Side-chain swaps in a minibinder against Strongyloides major sperm protein

The target is major sperm protein from Strongyloides, possibly one domain of it: MENFLLKLKPFDMISFPKPIPGNITSESRLLIKNNGHERVAVKIKCTNNKMFKISPVYSTADVGEARLIRLIFITEHDVPMDGKHHFSIHVVPSPESETVCEAFTSERGKNPLIIRIPIFFEKELNRNNTEDKITYLYNEL

The starting binder has 92 residues in three helices: MTRAEIIAELHRLRAEFQRINPEFIRRVKAANGSGSEGGARAQIAIFNALRSLRDREHRESEFPDAETYRLFQRLRRIAARMDELFDELERQ

The two are predicted to dock like this:
């Protein structure tokens, strides 16, 4: 049984706001928190690395730490309405003595915990909720 | 429950959610048909359902069929239980 546990907010879907005309990106966020007993390394992938960007792709979290990940949709692409896209969160235990690269090239990195979160797009502009979303995420910690 | 038991149960619940959520999504997509118009309807329906997963009780008539409704109800129960267990873990 694994001694690490990663809390994800959200964990059911990532929703991107409708792109604001003129903006080159639309952003969403993923909060990860290590509620387990061991330090973890995290790698985040997506189904299309031209449409979506992730910042940072790699991170580590000591026990009790939280990390805020920026998820970015490049608005020059058509909004995909087919429901076929997701982010994949890869998690491995990672002792303090190693880098994230070492963690994912290790034997542990060959069998990571993988959590997939589907991507959806909001139909209406949601500009007025940006401050509320940031406050909500921090209050969830 | 002990911390170890909570962590084990949260792993089990997350795995179950990860297994069921794609099937729920697939069924909503199938019910809305192929093509760009069907895809748009399905995306709106899935987004609205998942956004409100924890917010209220849903009626069977809101879903394309009984099995899709049952999958959604399972997702809702799993999410609620995970919320409870994470809260308990934080209290310890």
């Amino acid at each position: 049984m694994e001694n690490f546990l990663l809390k994800l907010k959200p964990f059911d879907m990532i929703s991107f706001p409708k792109p604001i005309p003129g903006n080159i990106t639309s952003e969403s966020r993923l909060l990860i928190k290590n509620n387990g007993h061991e330090r973890v390394a995290v790698k985040i992938k997506c189904t299309n690395n031209k449409m979506f960007k992730i910042s940072p792709v790699y991170s580590t979290a000591d026990v009790g730490e939280a990390r805020l990940i920026r998820l970015i949709f490049i608005t020059e692409h058509d909004v995909p309405m087919d429901g076929k896209h997701h982010f994949s969160i890869h998690v491995v235990p990672s002792p303090e003595s190693e880098t994230v690269c070492e963690a994912f090239t290790s034997e542990r990195g060959k069998n990571p915990l993988i959590i997939r979160i589907p991507i959806f797009f909001e139909k209406e502009l949601n500009r007025n909720n940006t401050e509320d979303k940031i406050t909500y995420l921090y209050n969830e910690l | 429950m002990t911390r170890a038991e909570i962590i084990a149960e949260l792993h089990r619940l997350r795995a179950e959610f990860q297994r069921i959520n794609p099937e729920f999504i697939r069924r909503v997509k199938a019910a809305n048909g192929s093509g760009s118009e069907g895809g748009a309807r399905a995306q709106i329906a899935i987004f609205n359902a998942l956004r409100s997963l924890r917010d209220r009780e849903h009626r069977e008539s809101e879903f394309p069929d009984a099995e899709t409704y049952r999958l959604f109800q399972r997702l809702r129960r799993i999410a609620a239980r995970m919320d409870e267990l994470f809260d308990e873990l934080e209290r310890q």

The site spans strands and loops of the target. Binder helix 1 runs from target His37 and Leu5, past Ile115 and Arg116, to Phe120 and Asp82. Helix 2 covers target Met13, Met81 and Phe120, while helix 3 meets target Leu5, Lys7, Phe11, Lys33 and Asn35.

Structures and outcomes alike are computed rather than measured, with each swap's effect inferred from how a model judges the predicted interface. Every candidate is made from the template, the best binder so far.

The first candidate swaps Glu90 to Gln in helix 3 and is more likely to bind, by the model. Glu90 forms a salt bridge with target Lys33 and a hydrogen bond with target Asn35, whereas Gln90 only grazes Lys33. Lost contacts do not explain a gain, though exposed salt bridges often contribute little because water competes for both charges. Gln90 joins the template.

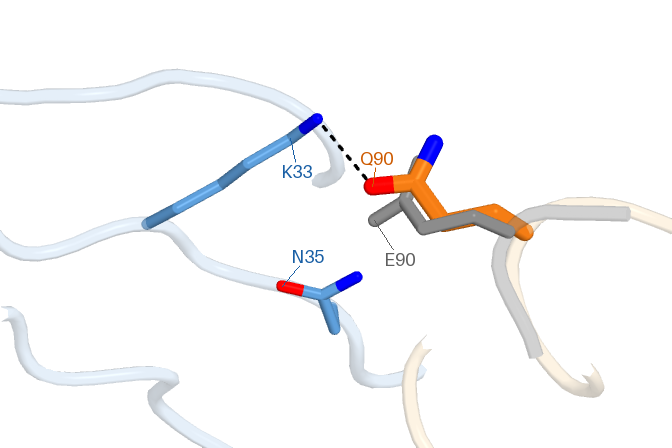
Glu90 to Gln beside target Lys33 and Asn35, with the old side chain gray, the new one orange and target residues blue. The close-ups each come from a single predicted structure, whose polar contacts are dashed; only those that persist from model to model count as bonds in the text.

Leu10 to Lys in helix 1, with Arg56 to Phe in a loop, makes predicted binding far less likely. Leu10 rests against target Leu5, Arg56 has no steady partner, and the candidate cannot be placed reliably. A charge beside a hydrophobic residue is a plausible cause, although the two swaps are not separated.

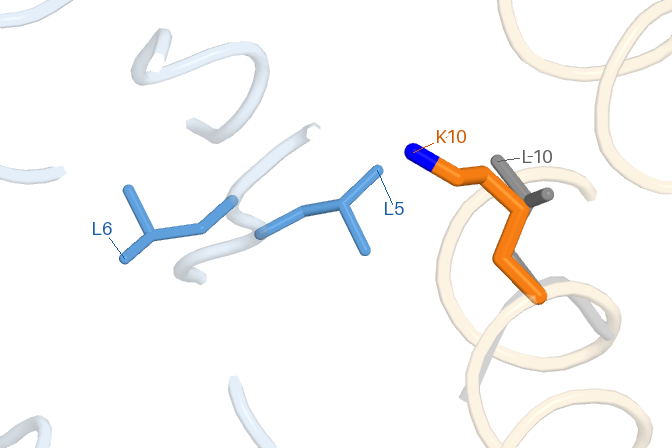
Leu10 to Lys, overlaid on the template's pose, with target Leu5 and Leu6.

With Gln43 to Ile in helix 2 and Arg59 to Asp in a loop, the model finds binding much less likely. Gln43 lies against target Met81, Phe120 and Phe121 and hydrogen-bonds to the Phe121 backbone, while binder Arg59 makes no lasting contact. No dependable pose emerges. Isoleucine's side chain cannot form a hydrogen bond, which may be part of the cost.

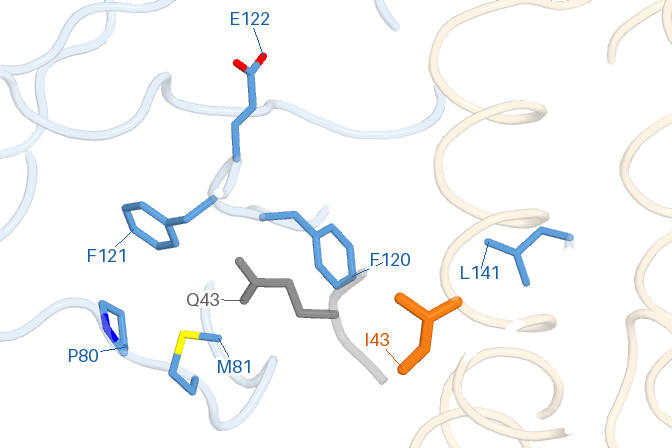
Gln43 to Ile, overlaid on the template's pose, near target Met81, Phe120 and Phe121.

Pairing Leu50 to Phe in helix 2 with Gln90 to Asp gives a candidate the model considers far less likely to bind. Phe50 keeps leucine's contact with target Met13, and Asp90 gains salt bridges to target Lys7 and Lys33, but binder Gln43 stops packing against target Phe121. The ring may nudge helix 2, or an acid may suit position 90 poorly, as the first candidate suggests.

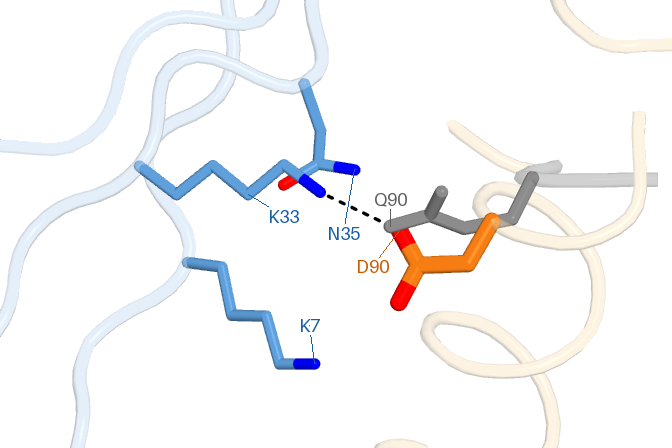
Gln90 to Asp with target Lys7, Lys33 and Asn35.

In helix 3, Phe86 to Gln and Leu89 to Asp sharply lower the modelled likelihood of binding. Phe86 spans target Leu5, Lys7 and Asn35, but Gln86 keeps only Lys7, and Asp89 retains little of leucine's contact with Asn35. The binder shifts, and its Asn21 and Gln43 lose their hydrogen bonds to the target backbone. Removing nonpolar surface here seems to unsettle distant parts of the interface.

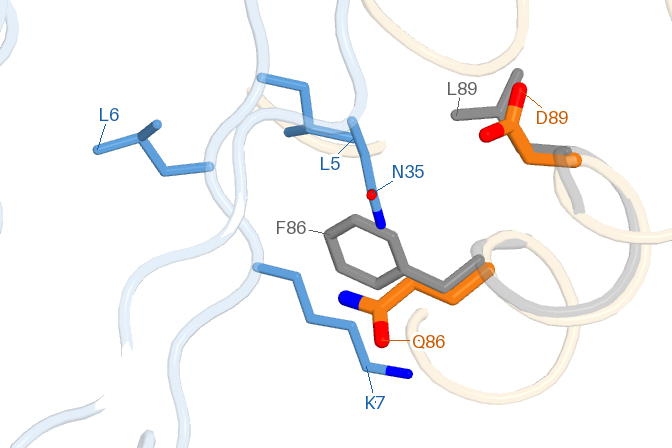
Phe86 to Gln and Leu89 to Asp with target Leu5, Leu6, Lys7 and Asn35.

The next candidate carries His11 to Arg in helix 1 and Glu62 to Gly in a loop, and is predicted to be much less likely to bind. His11 hydrogen-bonds to the backbone of target Phe4 and touches target Leu5, while Glu62 has no regular partner. The new pose is uncertain. Arginine may be too long for histidine's place, or glycine may loosen the binder's loop.

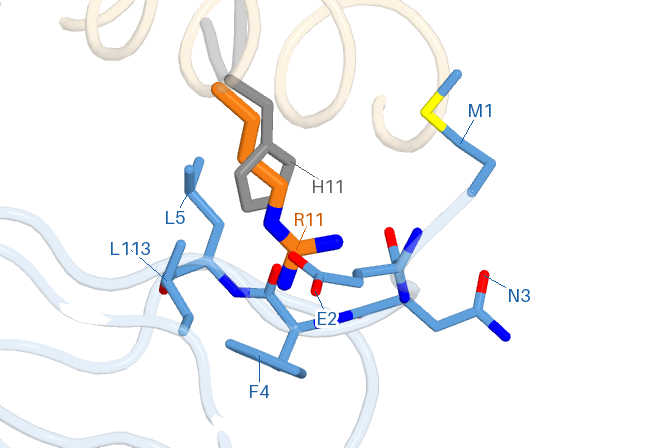
His11 to Arg, overlaid on the template's pose, near target Glu2, Phe4 and Leu5.

Asn48 to Met and Ala49 to Trp, both in helix 2, leave binding far less likely in the model. Neither position holds a steady target contact before or after, yet binder Gln43 loses its packing against target Phe121. The contacts say little about so large a drop, though the added bulk might disturb how the helix sits.

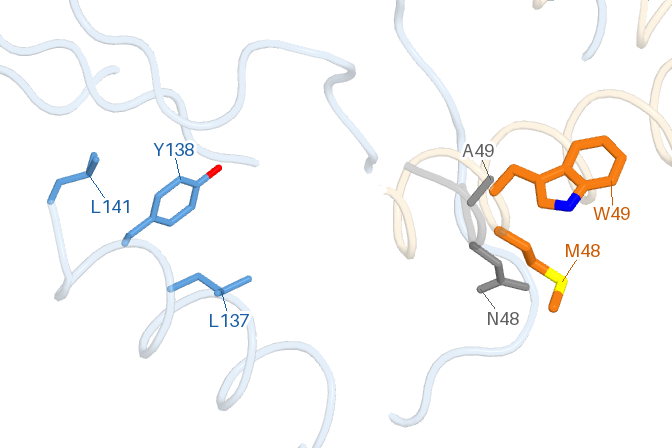
Asn48 to Met and Ala49 to Trp with target Leu137, Tyr138 and Leu141.

Combining Gln43 to Pro with Phe86 to Tyr makes the candidate much less likely to bind, by the model. In the template, Gln43 bonds to the backbone of target Phe121 and Phe86 covers target Leu5, Lys7 and Asn35. The candidate has no trustworthy pose to compare. Proline tends to break helices and is the natural suspect, but tyrosine's share is unknown.

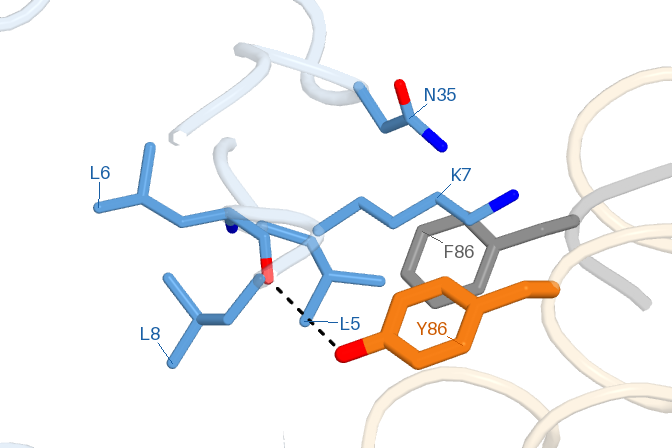
Phe86 to Tyr near target Leu5, Lys7 and Asn35.

Ala4 to Ser and Pro22 to Glu, both in helix 1, raise the predicted likelihood of binding. Neither original residue has a steady partner. Now Ser4 brushes target His37 and Glu22 forms a salt bridge with target Arg116. Binder His11 also regains contact with target Glu2, while binder Gln18 leaves target Ile115. The new charge pair and a helix relieved of proline could both help, though neither swap is isolated. Both enter the template.

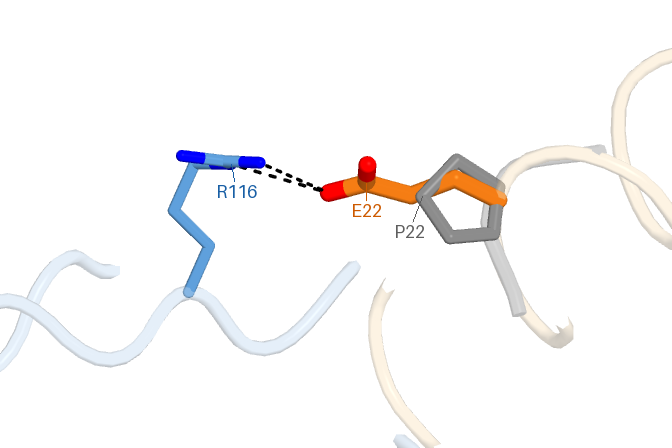
Pro22 to Glu with target Arg116.

On the same helix, Ala8 to Glu with Gln18 to Thr is far less likely to bind, according to the model. Glu8 gives up alanine's contact with target Met1. Gln18 lies along target Arg116 and hydrogen-bonds to its backbone, whereas Thr18 scarcely reaches it. Threonine is probably too short for that bond, but either loss could matter.

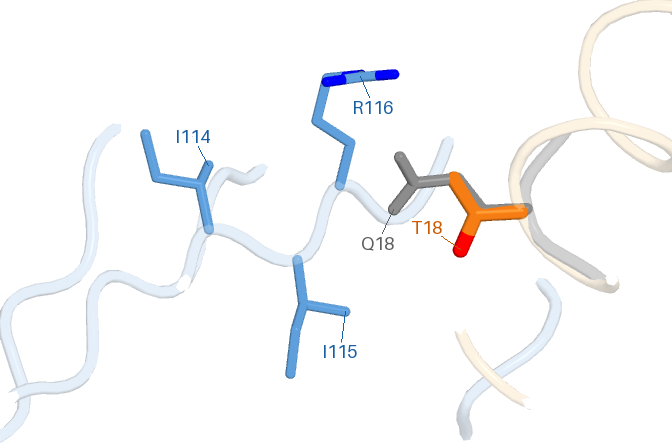
Gln18 to Thr with target Ile114, Ile115 and Arg116.

Ser4 to His alone leaves the modelled chance of binding about the same. A glancing contact with target His37 gives way to one with target Asn3, suggesting a peripheral position that contributes little. The template keeps Ser4.

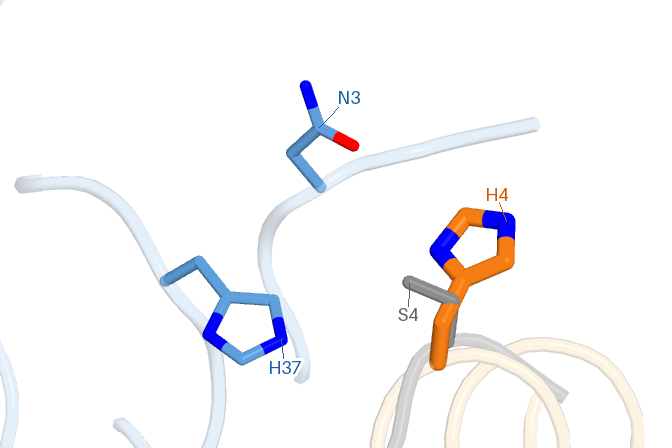
Ser4 to His with target Asn3 and His37.

Given Lys29 to Met in helix 1 and Phe47 to Ile in helix 2, the model finds binding more likely. Met29 rests against target Asp82, replacing lysine's hydrogen bond to that residue's backbone. Ile47 keeps the ring's contacts with target Met13, Ser15 and Glu122 and adds Phe120. Binder Ala40 now reaches target Met81, and binder Arg51 touches target Met13 and hydrogen-bonds to target Ser15. A smaller side chain at 47 may let helix 2 settle closer, but the gain belongs to the pair, and both are carried forward.

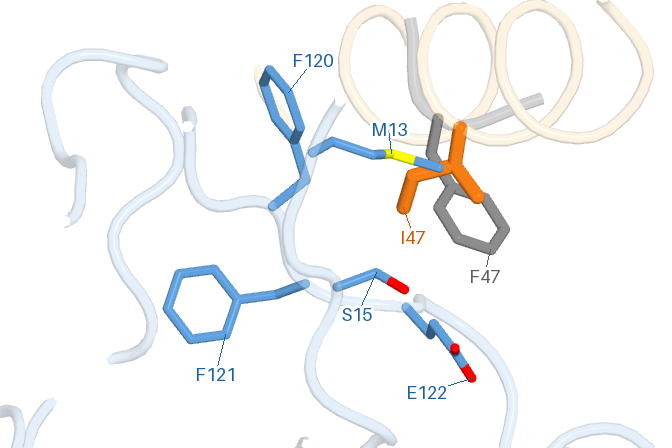
Phe47 to Ile near target Met13, Ser15, Phe120 and Glu122.

A candidate with Leu50 to Ile and Phe86 to Trp is about as likely to bind as the template, by the model. Ile50 meets target Asp12 and Met13 as leucine does. Trp86 keeps phenylalanine's partners and adds target Leu6, while binder Ile47 loses target Ser15. Both swaps conserve side-chain character and appear tolerated together, but neither is kept.

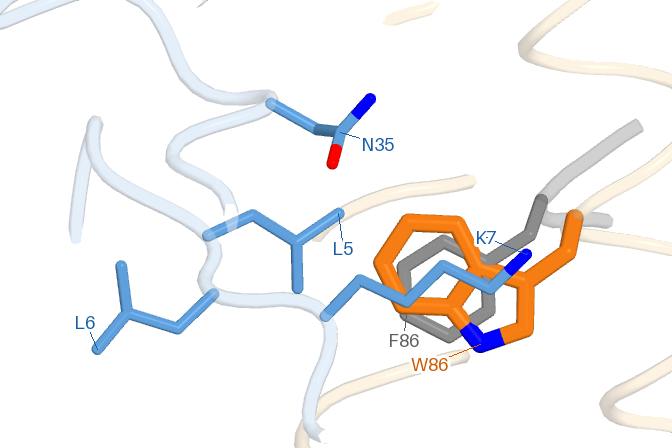
Phe86 to Trp with target Leu5, Leu6, Lys7 and Asn35.

Gln43 to Pro, this time alone, makes predicted binding much less likely. In this template Gln43 hydrogen-bonds to the backbones of target Pro80 and Phe121 while lying against target Met81 and Phe120. With proline, the model finds no convincing placement. Lost hydrogen bonds and a distorted helix are both reasonable explanations.

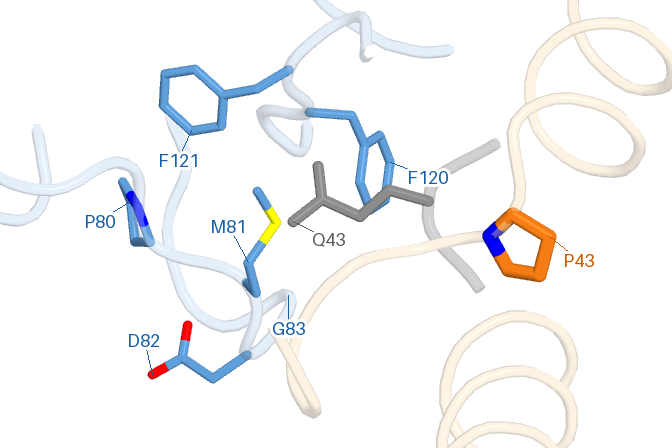
Gln43 to Pro, overlaid on the template's pose, near target Pro80, Met81, Phe120 and Phe121.

After the single swap Leu50 to Arg, binding is less likely in the model. Arg50 still contacts target Asp12 and Met13, but forms no salt bridge with the aspartate. Binder Ile47 loses target Ser15, and binder Arg51 loses both target Met13 and Ser15. The long, charged side chain seems to displace its neighbours.

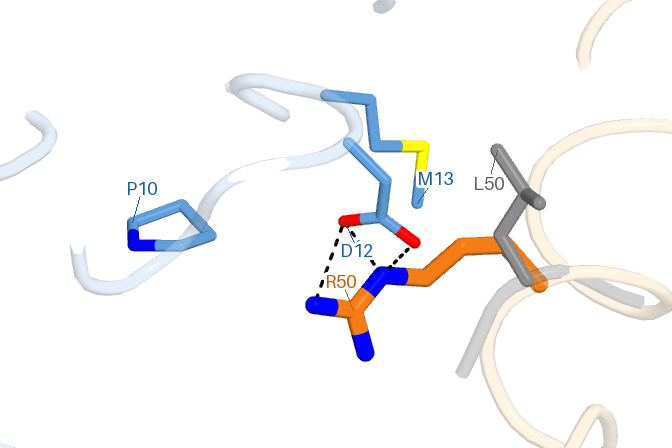
Leu50 to Arg with target Pro10, Asp12 and Met13.

Leu10 to Phe and Gln43 to Val together bring a steep fall in the predicted likelihood of binding. Phe10 stays on target Leu5. Val43 keeps target Met81 and Phe120 but lacks glutamine's backbone hydrogen bonds, and binder Ala40 and Ile47 lose target Met81 and Ser15, respectively. Packing alone may be insufficient at 43, although the larger Phe10 could share the blame.

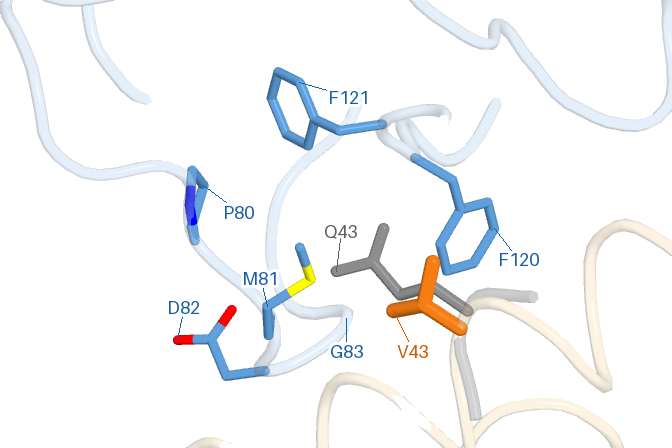
Gln43 to Val near target Pro80, Met81, Phe120 and Phe121.

When Gln43 to Pro accompanies Phe86 to Trp, the model rates binding far less likely. Trp86 holds the same target Leu5, Lys7 and Asn35 as phenylalanine, but Pro43 keeps none of glutamine's contacts. Binder Arg54 gains target Phe11, and binder Ile47 loses target Ser15. Since proline alone causes a large drop, it probably accounts for this one.

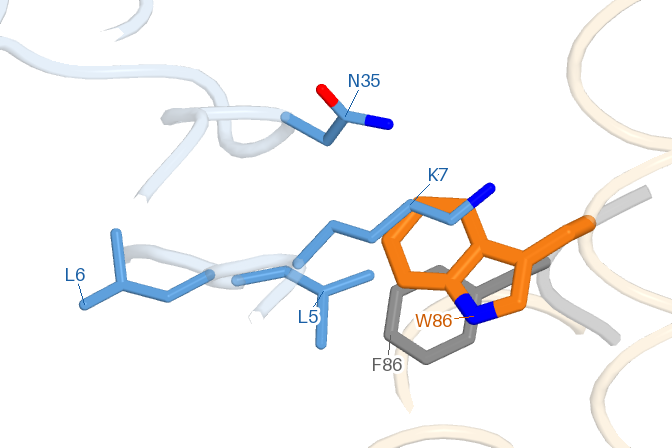
Phe86 to Trp beside target Leu5, Leu6, Lys7 and Asn35.

The best design overall carries Ala4 to Ser, Pro22 to Glu, Lys29 to Met, Phe47 to Ile and Glu90 to Gln. By the model it is far more likely to bind than the start, and its interface is predicted with confidence.

Its sequence is: MTRSEIIAELHRLRAEFQRINEEFIRRVMAANGSGSEGGARAQIAIINALRSLRDREHRESEFPDAETYRLFQRLRRIAARMDELFDELQRQ

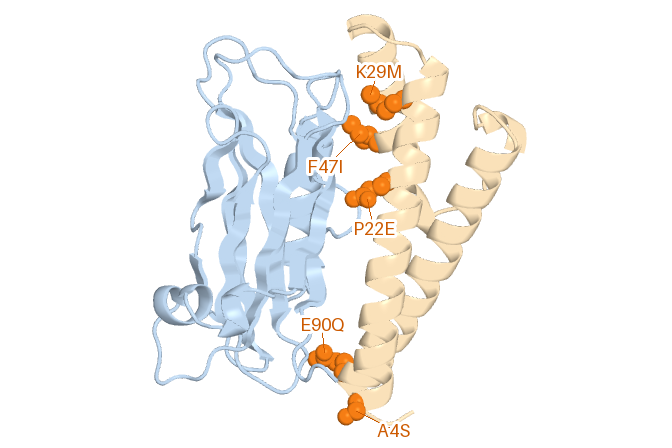
The final complex, with the target pale blue, the binder pale orange and side chains that differ from the start as orange spheres.

Against this target, the predictions favor polar side chains that reach exposed backbone, set among hydrophobic contacts. The clearest case is binder Gln43, bonded to target Pro80 and Phe121. Every candidate replacing it fares much worse, though only proline is tested alone. Binder His11, Gln18 and Asn21 make similar bonds to target Phe4, Arg116 and Asp12, respectively. Paired swaps support keeping the first two, and Asn21 is untested.

For packing, the predictions favor aliphatic residues at binder positions 47 and 50 over target Met13, leucine at 10 against target Leu5, and an aromatic ring at 86 with leucine at 89 near target Asn35. They prefer neutral glutamine to glutamate at 90. On evidence from pairs, they also favor Glu22 opposite target Arg116 and Met29 against target Asp82.

The predictions argue against proline at binder position 43 and arginine at 50. Less directly, they disfavor purely hydrophobic residues at 43, charged or polar replacements at 10, 86 and 89, and extra bulk at 48 and 49.